Q: The target is a YlxR family protein from Propionibacteriaceae: MPIRTCVGCRRTDDQASLVRVARGAAGGVVVSRTAPGRGAWLHPGCGAAALKRRAIPRALRLPVSESAALAEVVAQVDALGPAWAFRPPSD

The starting binder is this nanobody, numbered sequentially along its chain: QVQLVESGGGLVQAGGSLRLSCAASGRTSSIRAYGWFRQAPGKEREFVAVVRVISGRIDYAHSVKGRFTISRDNAKNTVYLQMNSLKPEDTAVYYCAVRAAISPDEEKTYWGQGTQVTVSS

A model of the two together, with the target as the first chain:
């Protein structure tokens, strides 16, 4: 299991403990383990800190013009809550 | 293949304290997170606390923050829940949970059998 750095709190963790956001196929930024390209990794609860630090555009190499819609994906990450660590197996 | 055994439950008066323990056995090197959940009669199981193995990051449910403390003994593969300032609404069966990596791309959550905590007024 890969080790990733949370872009919000800057701690390293097992990838399984982190939520991935990436550029979506239709544009914007989405929560996705499978979307191709660069990802940014966050604990649930670290989305607001990552937004304040502007860490998500940097990690995804977003142009400044595409950074405006990040509040929604950040809220989505943080709404998962800490119980997400024990989520059922996908599928 | 992780087995979990909770202990430390019981009856306590409001304002009192209890310490729960959960001992993990089996393939414990695969564990990535330890946690506690609880379930009161007629209610859904709810999250209480988590500690993540690699980062050490801890989170609590809002209802227990400041009163409960999760901690871990690395050498014993044991997680604890120190419960202080207990209230009747804390009455529930408490379940230990672990998240384990069972293969390079697959993870599973294992649950204990639960230990009853009853807080009387």
């Amino acid at each position: 299991m890969p080790i990733r750095t949370c872009v919000g709190c800057r701690r390293t963790d097992d990838q399984a403990s982190l939520v991935r956001v990436a550029r979506g196929a239709a544009g914007g930024v989405v929560v996705s383990r499978t979307a191709p390209g660069r990802g940014a990794w966050l604990h649930p609860g670290c989305g607001a800190a990552a937004l304040k630090r502007r860490a998500i555009p940097r990690a995804l190499r977003l142009p400044v013009s595409e950074s405006a819609a990040l509040a929604e994906v950040v809220a989505q990450v943080d709404a998962l809550g800490p119980a997400w660590a024990f989520r059922p197996p996908s599928d | 293949q992780v087995q979990l055994v909770e202990s430390g439950g019981g009856l306590v008066q409001a304002g009192g304290s209890l310490r729960l323990s959960c001992a993990a056995s089996g393939r414990t090197s695969s564990i990535r997170a330890y946690g506690w959940f609880r379930q009161a009669p007629g209610k859904e199981r709810e999250f209480v606390a988590v500690v993540r193995v690699i980062s050490g990051r801890i989170d609590y449910a809002h209802s227990v923050k400041g009163r409960f403390t999760i901690s871990r003994d690395n050498a014993k593969n044991t997680v604890y829940l120190q419960m202080n300032s207990l209230k009747p609404e804390d009455t529930a069966v408490y379940y230990c949970a672990v998240r384990a990596a069972i293969s390079p791309d697959e993870e599973k959550t294992y649950w204990g059998q639960g230990t009853q905590v009853t807080v009387s007024s």

A: All structures and binding effects here are computed estimates, untested by experiment.

Q: What is the expected effect of the binder substitution Asp59Val?

A: It is expected to diminish binding sharply. Asp59 in CDR2 rests against target Pro82, and with valine no reliable complex emerges. The site may need a polar side chain, though that contact hardly explains so large a loss.

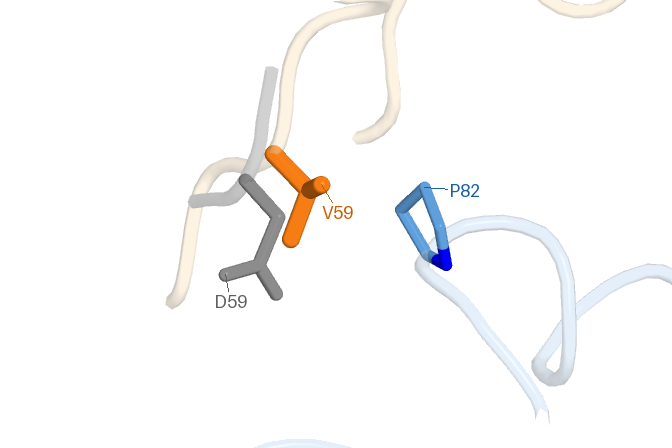
Asp59Val beside target Pro82, with the old side chain gray, the new one orange and the target blue. The close-ups each come from a single predicted structure, whose polar contacts are dashed; some don't hold up in repeat predictions, and the text doesn't count them.

Q: Is Ser55Arg+Thr109His a good idea for binding?

A: No, predicted binding drops steeply. Ser55 in CDR2 hydrogen-bonds to target Arg11 and Asp13, and Thr109 in CDR3 to the backbone of target Phe86. The bulkier pair leaves the binder's placement uncertain, and this step cannot apportion the blame.

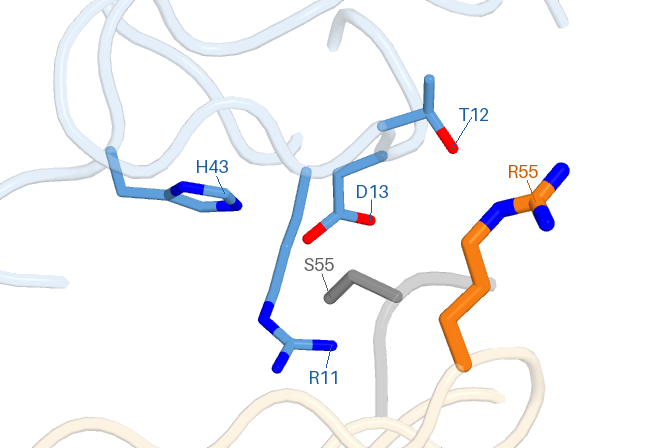
Ser55Arg with target Arg11, Thr12, Asp13 and His43.

Q: Does Ala33Trp make this a weaker binder?

A: Yes, a far weaker one in the prediction. Ala33 in CDR1 lies against target Phe86. The variant has no convincing fit, probably because tryptophan cannot occupy a space suited to a methyl group.

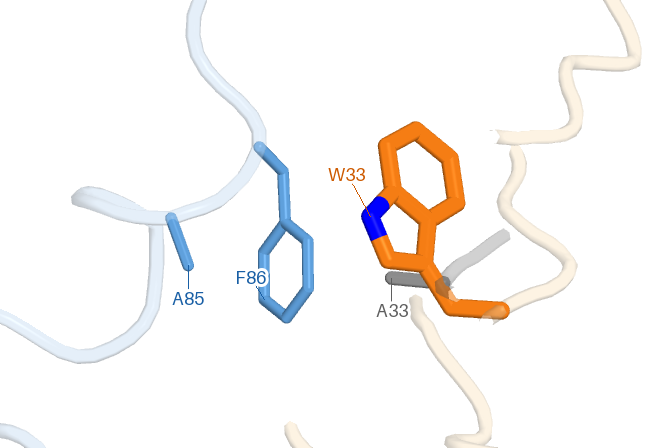
Ala33Trp with target Ala85 and Phe86.

Q: Does Ser55Tyr weaken binding?

A: Yes, modeled binding falls greatly. Serine's small hydroxyl bonds to target Asp13 while its backbone bonds to target Arg11, and tyrosine yields no dependable arrangement. Both large replacements tried here fare badly, suggesting limited room.

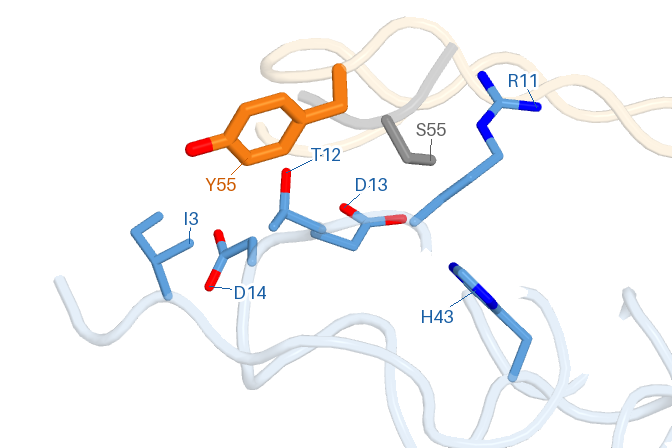
Ser55Tyr with target Arg11, Asp13 and their neighbors.

Q: What should Arg52Leu+Lys108Tyr do to binding?

A: It is expected to enhance binding, and replaces the starting design as the incumbent, the best so far. In CDR2, Arg52 leans on target His43, whereas leucine grazes target Asp13, Ser17, His43 and Ala85. In CDR3, Lys108 has no steady partner, whereas tyrosine brushes target Pro89.

Binder Arg99 shifts from target Arg87 toward Ala16 and Ser17, and binder Arg32 loses its salt bridge to target Asp14. The gain may come from this resettling, but neither substitution can be credited alone here.

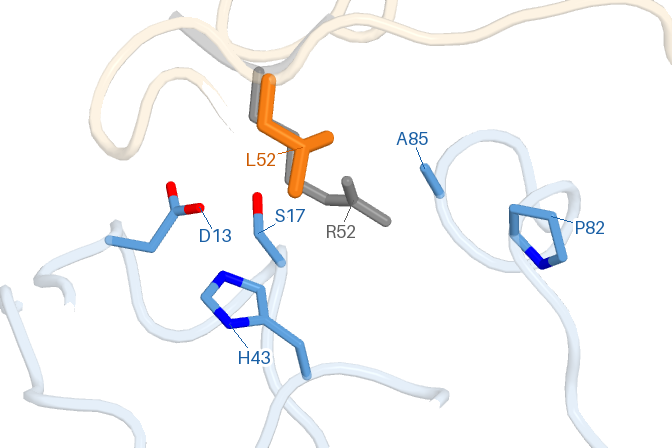
Arg52Leu with target Asp13, Ser17, His43 and Ala85.

Q: On that incumbent, is Arg99Trp a good idea or a bad one?

A: A bad one by the prediction, with binding down sharply. Arg99 in CDR3 hydrogen-bonds to target Ser17 and the Ala85 backbone. Tryptophan still touches target Ala16 and Phe86 and removes a like charge near target Arg87, but makes neither bond. Those polar links apparently outweigh the repulsion.

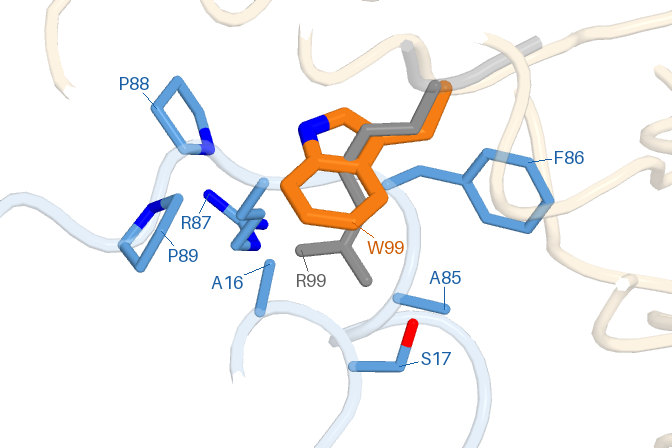
Arg99Trp with target Ala16, Ser17 and Ala85 through Pro89.

Q: Is the binder weaker with Leu52Ile?

A: Yes, it is computed to be much weaker. Leucine's light contacts give way to packing against target Ser17, while binder Ser55 and Arg57 lose their packing against target Arg11. Branching nearer the backbone may displace the CDR2 loop.

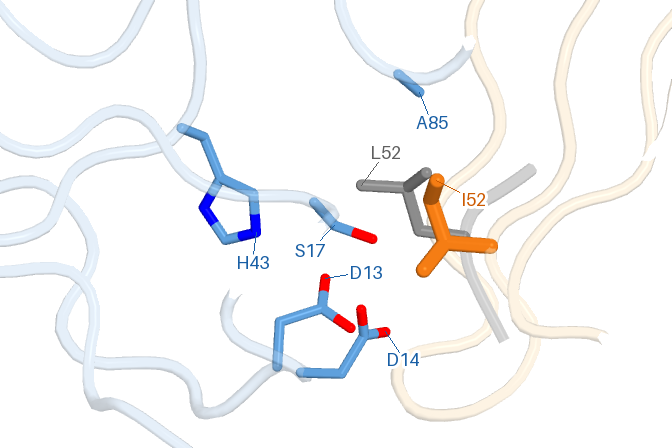
Leu52Ile with target Asp13, Ser17 and His43.

Q: Does Leu52Ala weaken binding?

A: Yes, severely, according to the prediction. Leucine reaches toward target Asp13, Ser17, His43 and Ala85, but with alanine no trustworthy complex forms. Leucine may fill space that a methyl group leaves empty.

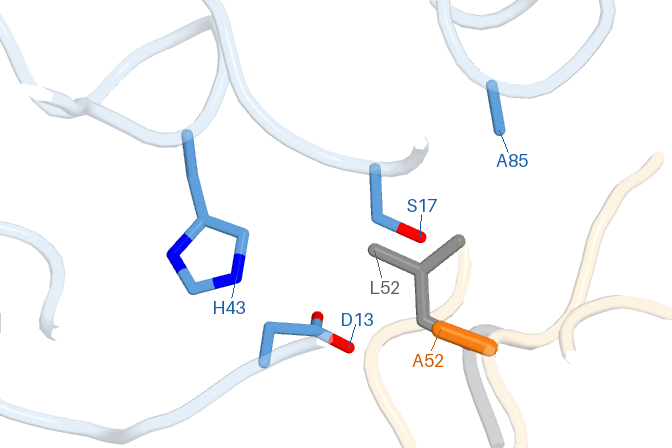
Leu52Ala with target Asp13, Ser17, His43 and Ala85.

Q: What effect is expected from Ile54Asn?

A: It is expected to diminish binding. Either residue at this CDR2 position sits against target Asp13 and Asp14, but asparagine adds no hydrogen bond of its own, and packing against target Arg11 and Ala16 is lost elsewhere. Isoleucine's nonpolar bulk may seat the loop better.

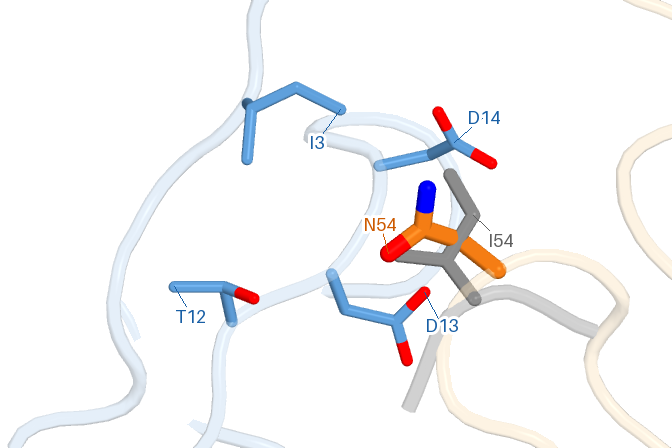
Ile54Asn with target Ile3, Thr12, Asp13 and Asp14.

Q: Pro104Tyr: good idea or bad?

A: Good, as predicted affinity rises, and this becomes the incumbent. Pro104 in CDR3 only skims target Met1 and Pro2, while tyrosine settles against Pro2. Binder Ala101 now meets target Met1, and binder Ser103 forms a backbone hydrogen bond with it. Aromatic rings pair well with proline, and removing the binder's own proline may also free the loop.

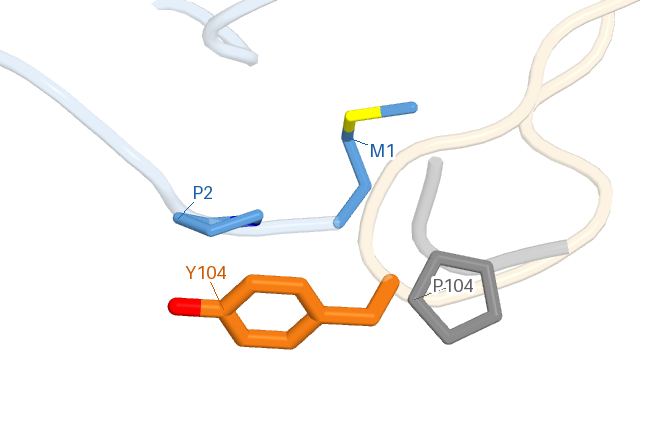
Pro104Tyr with target Met1 and Pro2.

Q: Does the reversion Leu52Arg make a weaker binder?

A: Yes, far weaker as modeled. Leucine, now resting on target Asp13, gives way to arginine against target His43, and binder Ala101 and Ser103 lose their hold on target Met1. This step isolates position 52 and supports leucine's part in the earlier gain.

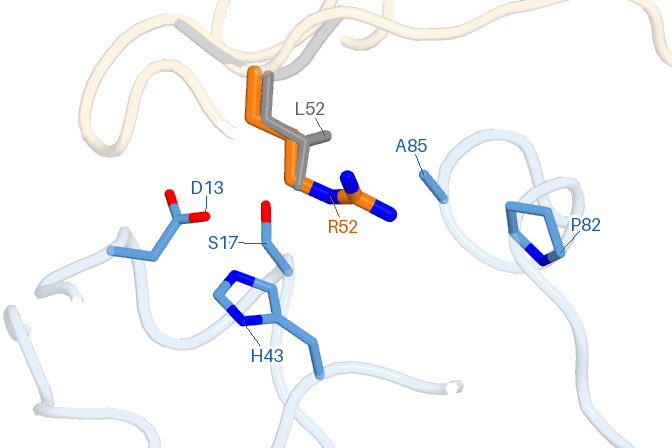
Leu52Arg with target Asp13, Ser17 and His43.

Q: Does Ala101Val weaken binding?

A: Yes, it is predicted to. Valine in CDR3 keeps alanine's contact with target Met1 and adds target Ala16. However, the hydrogen bonds from binder Arg99 to target Ala85 and from binder Ser103 to target Met1 disappear. The extra bulk may nudge the loop out of place.

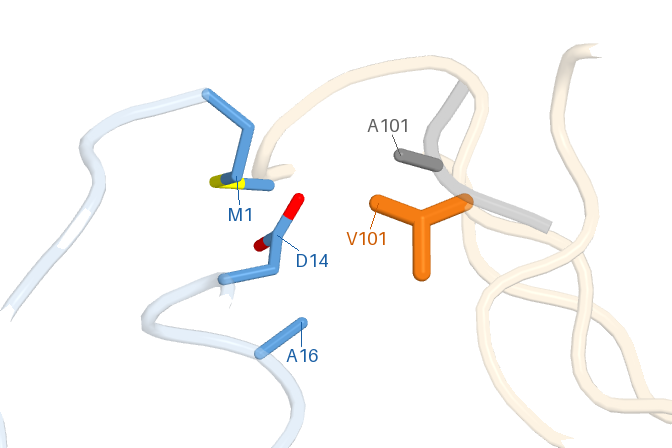
Ala101Val with target Met1, Asp14 and Ala16.

Q: How is Glu106Arg expected to affect binding?

A: Essentially no effect is expected, so the incumbent stays. Both side chains at this CDR3 position merely graze target Met1, which may explain the tolerance for reversed charge. Binder Ser103 loses its bond to target Met1, suggesting that bond alone is not decisive.

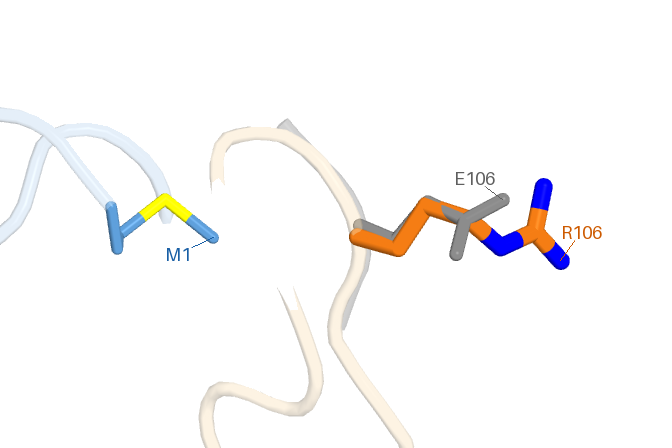
Glu106Arg with target Met1.

Q: Is Gly35Asp a good idea?

A: No, computed binding drops steeply. Gly35 in CDR1 lies just within reach of target Phe86, and the variant cannot be placed with confidence. Aspartate probably pushes both bulk and charge into the space around that nonpolar ring.

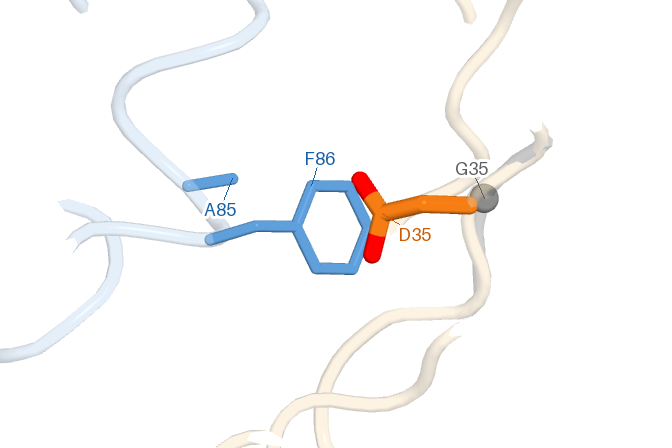
Gly35Asp laid onto the incumbent's pose, with target Ala85 and Phe86.

Q: Would Glu107Met make the binder weaker?

A: Yes, much weaker in the prediction. Glu107 in CDR3 touches target Ala16 and forms a salt bridge with target Arg87. Methionine contacts target Met1 and Ala16 but cannot pair charges, and binder Ala101 and Ser103 let go of target Met1. The missing salt bridge is the likely main cost.

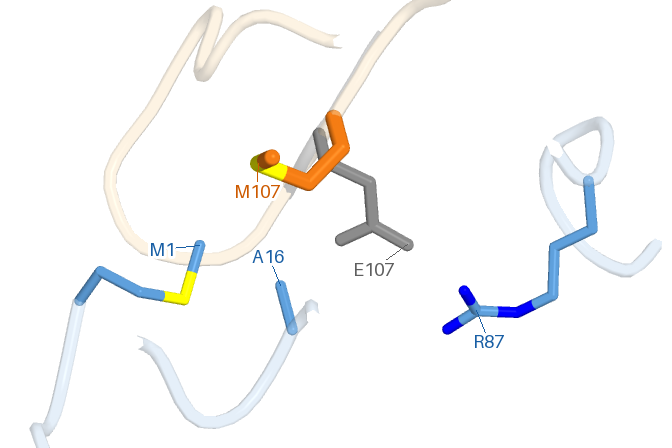
Glu107Met with target Met1, Ala16 and Arg87.

Q: Does Leu52Arg+Ala101Val weaken binding?

A: Yes, modeled binding declines. Binder position 52 trades target Asp13 for His43, and position 101 leaves target Met1 for a faint touch on Ala16. The loss is milder than with Leu52Arg alone, so the effects do not simply add. A regained bond from binder Thr109 to target Phe86 may soften it.

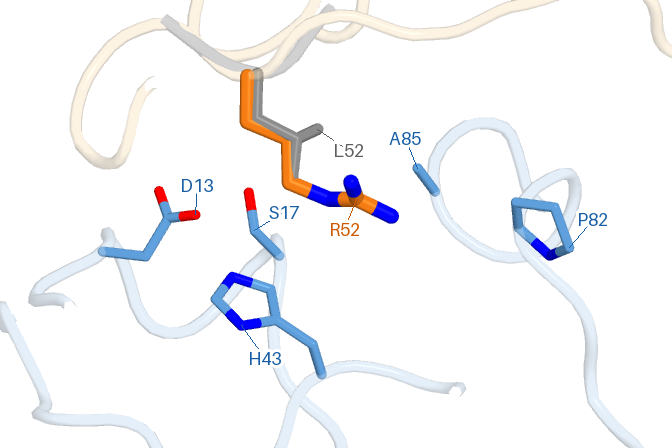
Leu52Arg, from the paired substitution, with target Asp13, Ser17 and His43.

Q: What is the expected effect of Tyr34Asp?

A: Binding is expected to stay about the same, and the incumbent is kept. Either residue at this CDR1 position has only marginal contact with target Phe86. Unlike its neighbors at 33 and 35, it may point away from the ring.

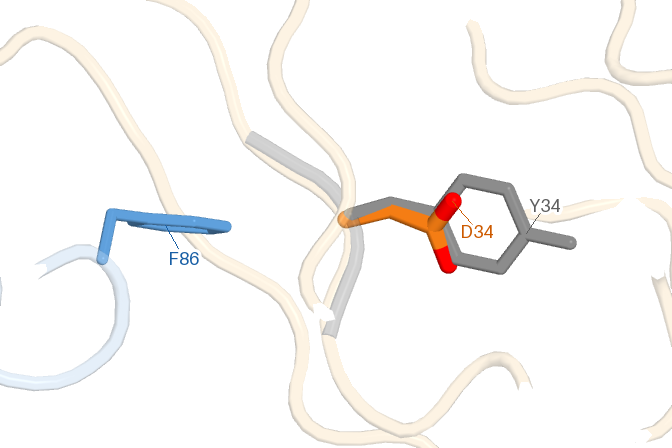
Tyr34Asp with target Phe86.

Q: Is Tyr108Val good or bad for binding?

A: Bad, as predicted binding drops. Tyrosine brushes target Pro89, whereas the shorter valine finds no lasting partner. Binder Ser55 also loses its backbone bond to target Arg11. Tyrosine may help support CDR3, since its light contact explains little.

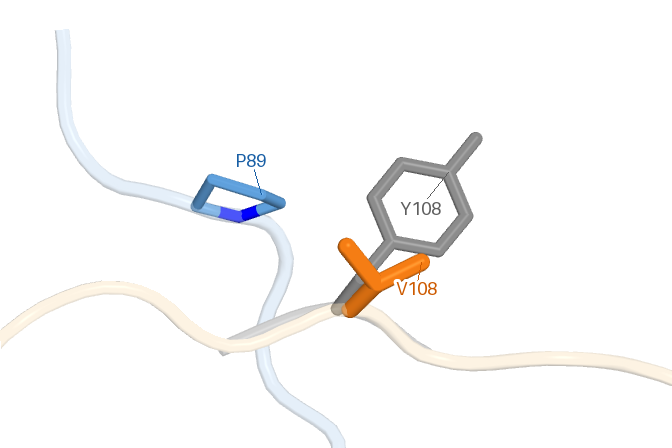
Tyr108Val with target Pro89.

Q: Does Tyr104Met give a weaker binder?

A: Yes, weaker as computed, so tyrosine stays. Methionine keeps the contact with target Pro2 and even adds a backbone hydrogen bond to target Met1. The contacts do not explain the loss, though a flat ring may suit proline better than a flexible chain.

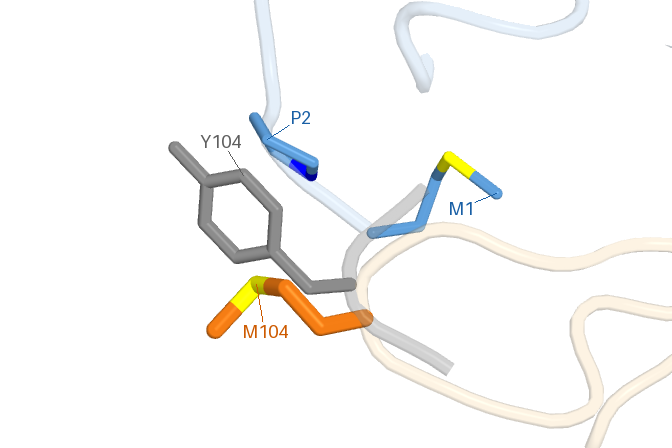
Tyr104Met with target Met1 and Pro2.

Q: Which design is best overall?

A: The one carrying Arg52Leu+Pro104Tyr+Lys108Tyr. It is predicted to bind better than the start, with moderate confidence in its interface.

Its sequence is: QVQLVESGGGLVQAGGSLRLSCAASGRTSSIRAYGWFRQAPGKEREFVAVVLVISGRIDYAHSVKGRFTISRDNAKNTVYLQMNSLKPEDTAVYYCAVRAAISYDEEYTYWGQGTQVTVSS

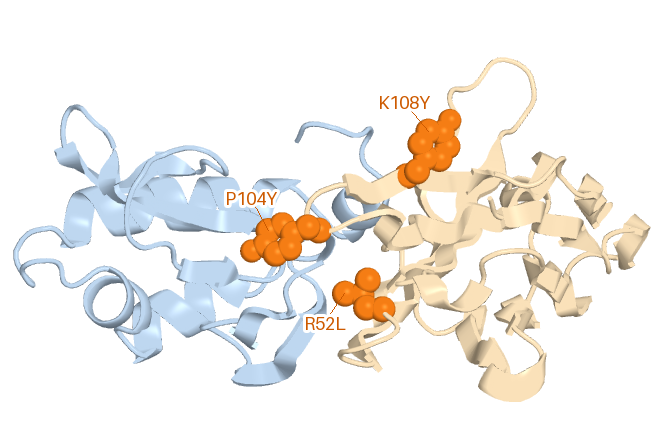
The final complex, with the target pale blue, the binder pale orange and the substituted side chains as orange spheres.

Q: What does this target want from a binder?

A: The predictions favor a nonpolar cradle for target Phe86, built from binder Ala33, Phe37, Val50 and Ala97, with positions 33 and 35 kept small. Nearby, binder Phe47 and Asp59 cover target Pro82. Along target Arg11 to Asp14, they favor leucine at binder position 52, nonpolar isoleucine at 54 and a small, hydrogen-bonding serine at 55.

In CDR3, they favor Arg99 for bonds to target Ser17 and Ala85, Glu107 opposite target Arg87, a small Ala101 beside target Met1, and tyrosines at 104 and 108 near target Pro2 and Pro89. Binder positions 34 and 106 tolerate the substitutions tried.

They disfavor bulk or charge crowding target Phe86, large side chains at binder position 55, reshaping Leu52, and trading the charged residues at 59, 99 or 107 for hydrophobic ones, even where that adds packing.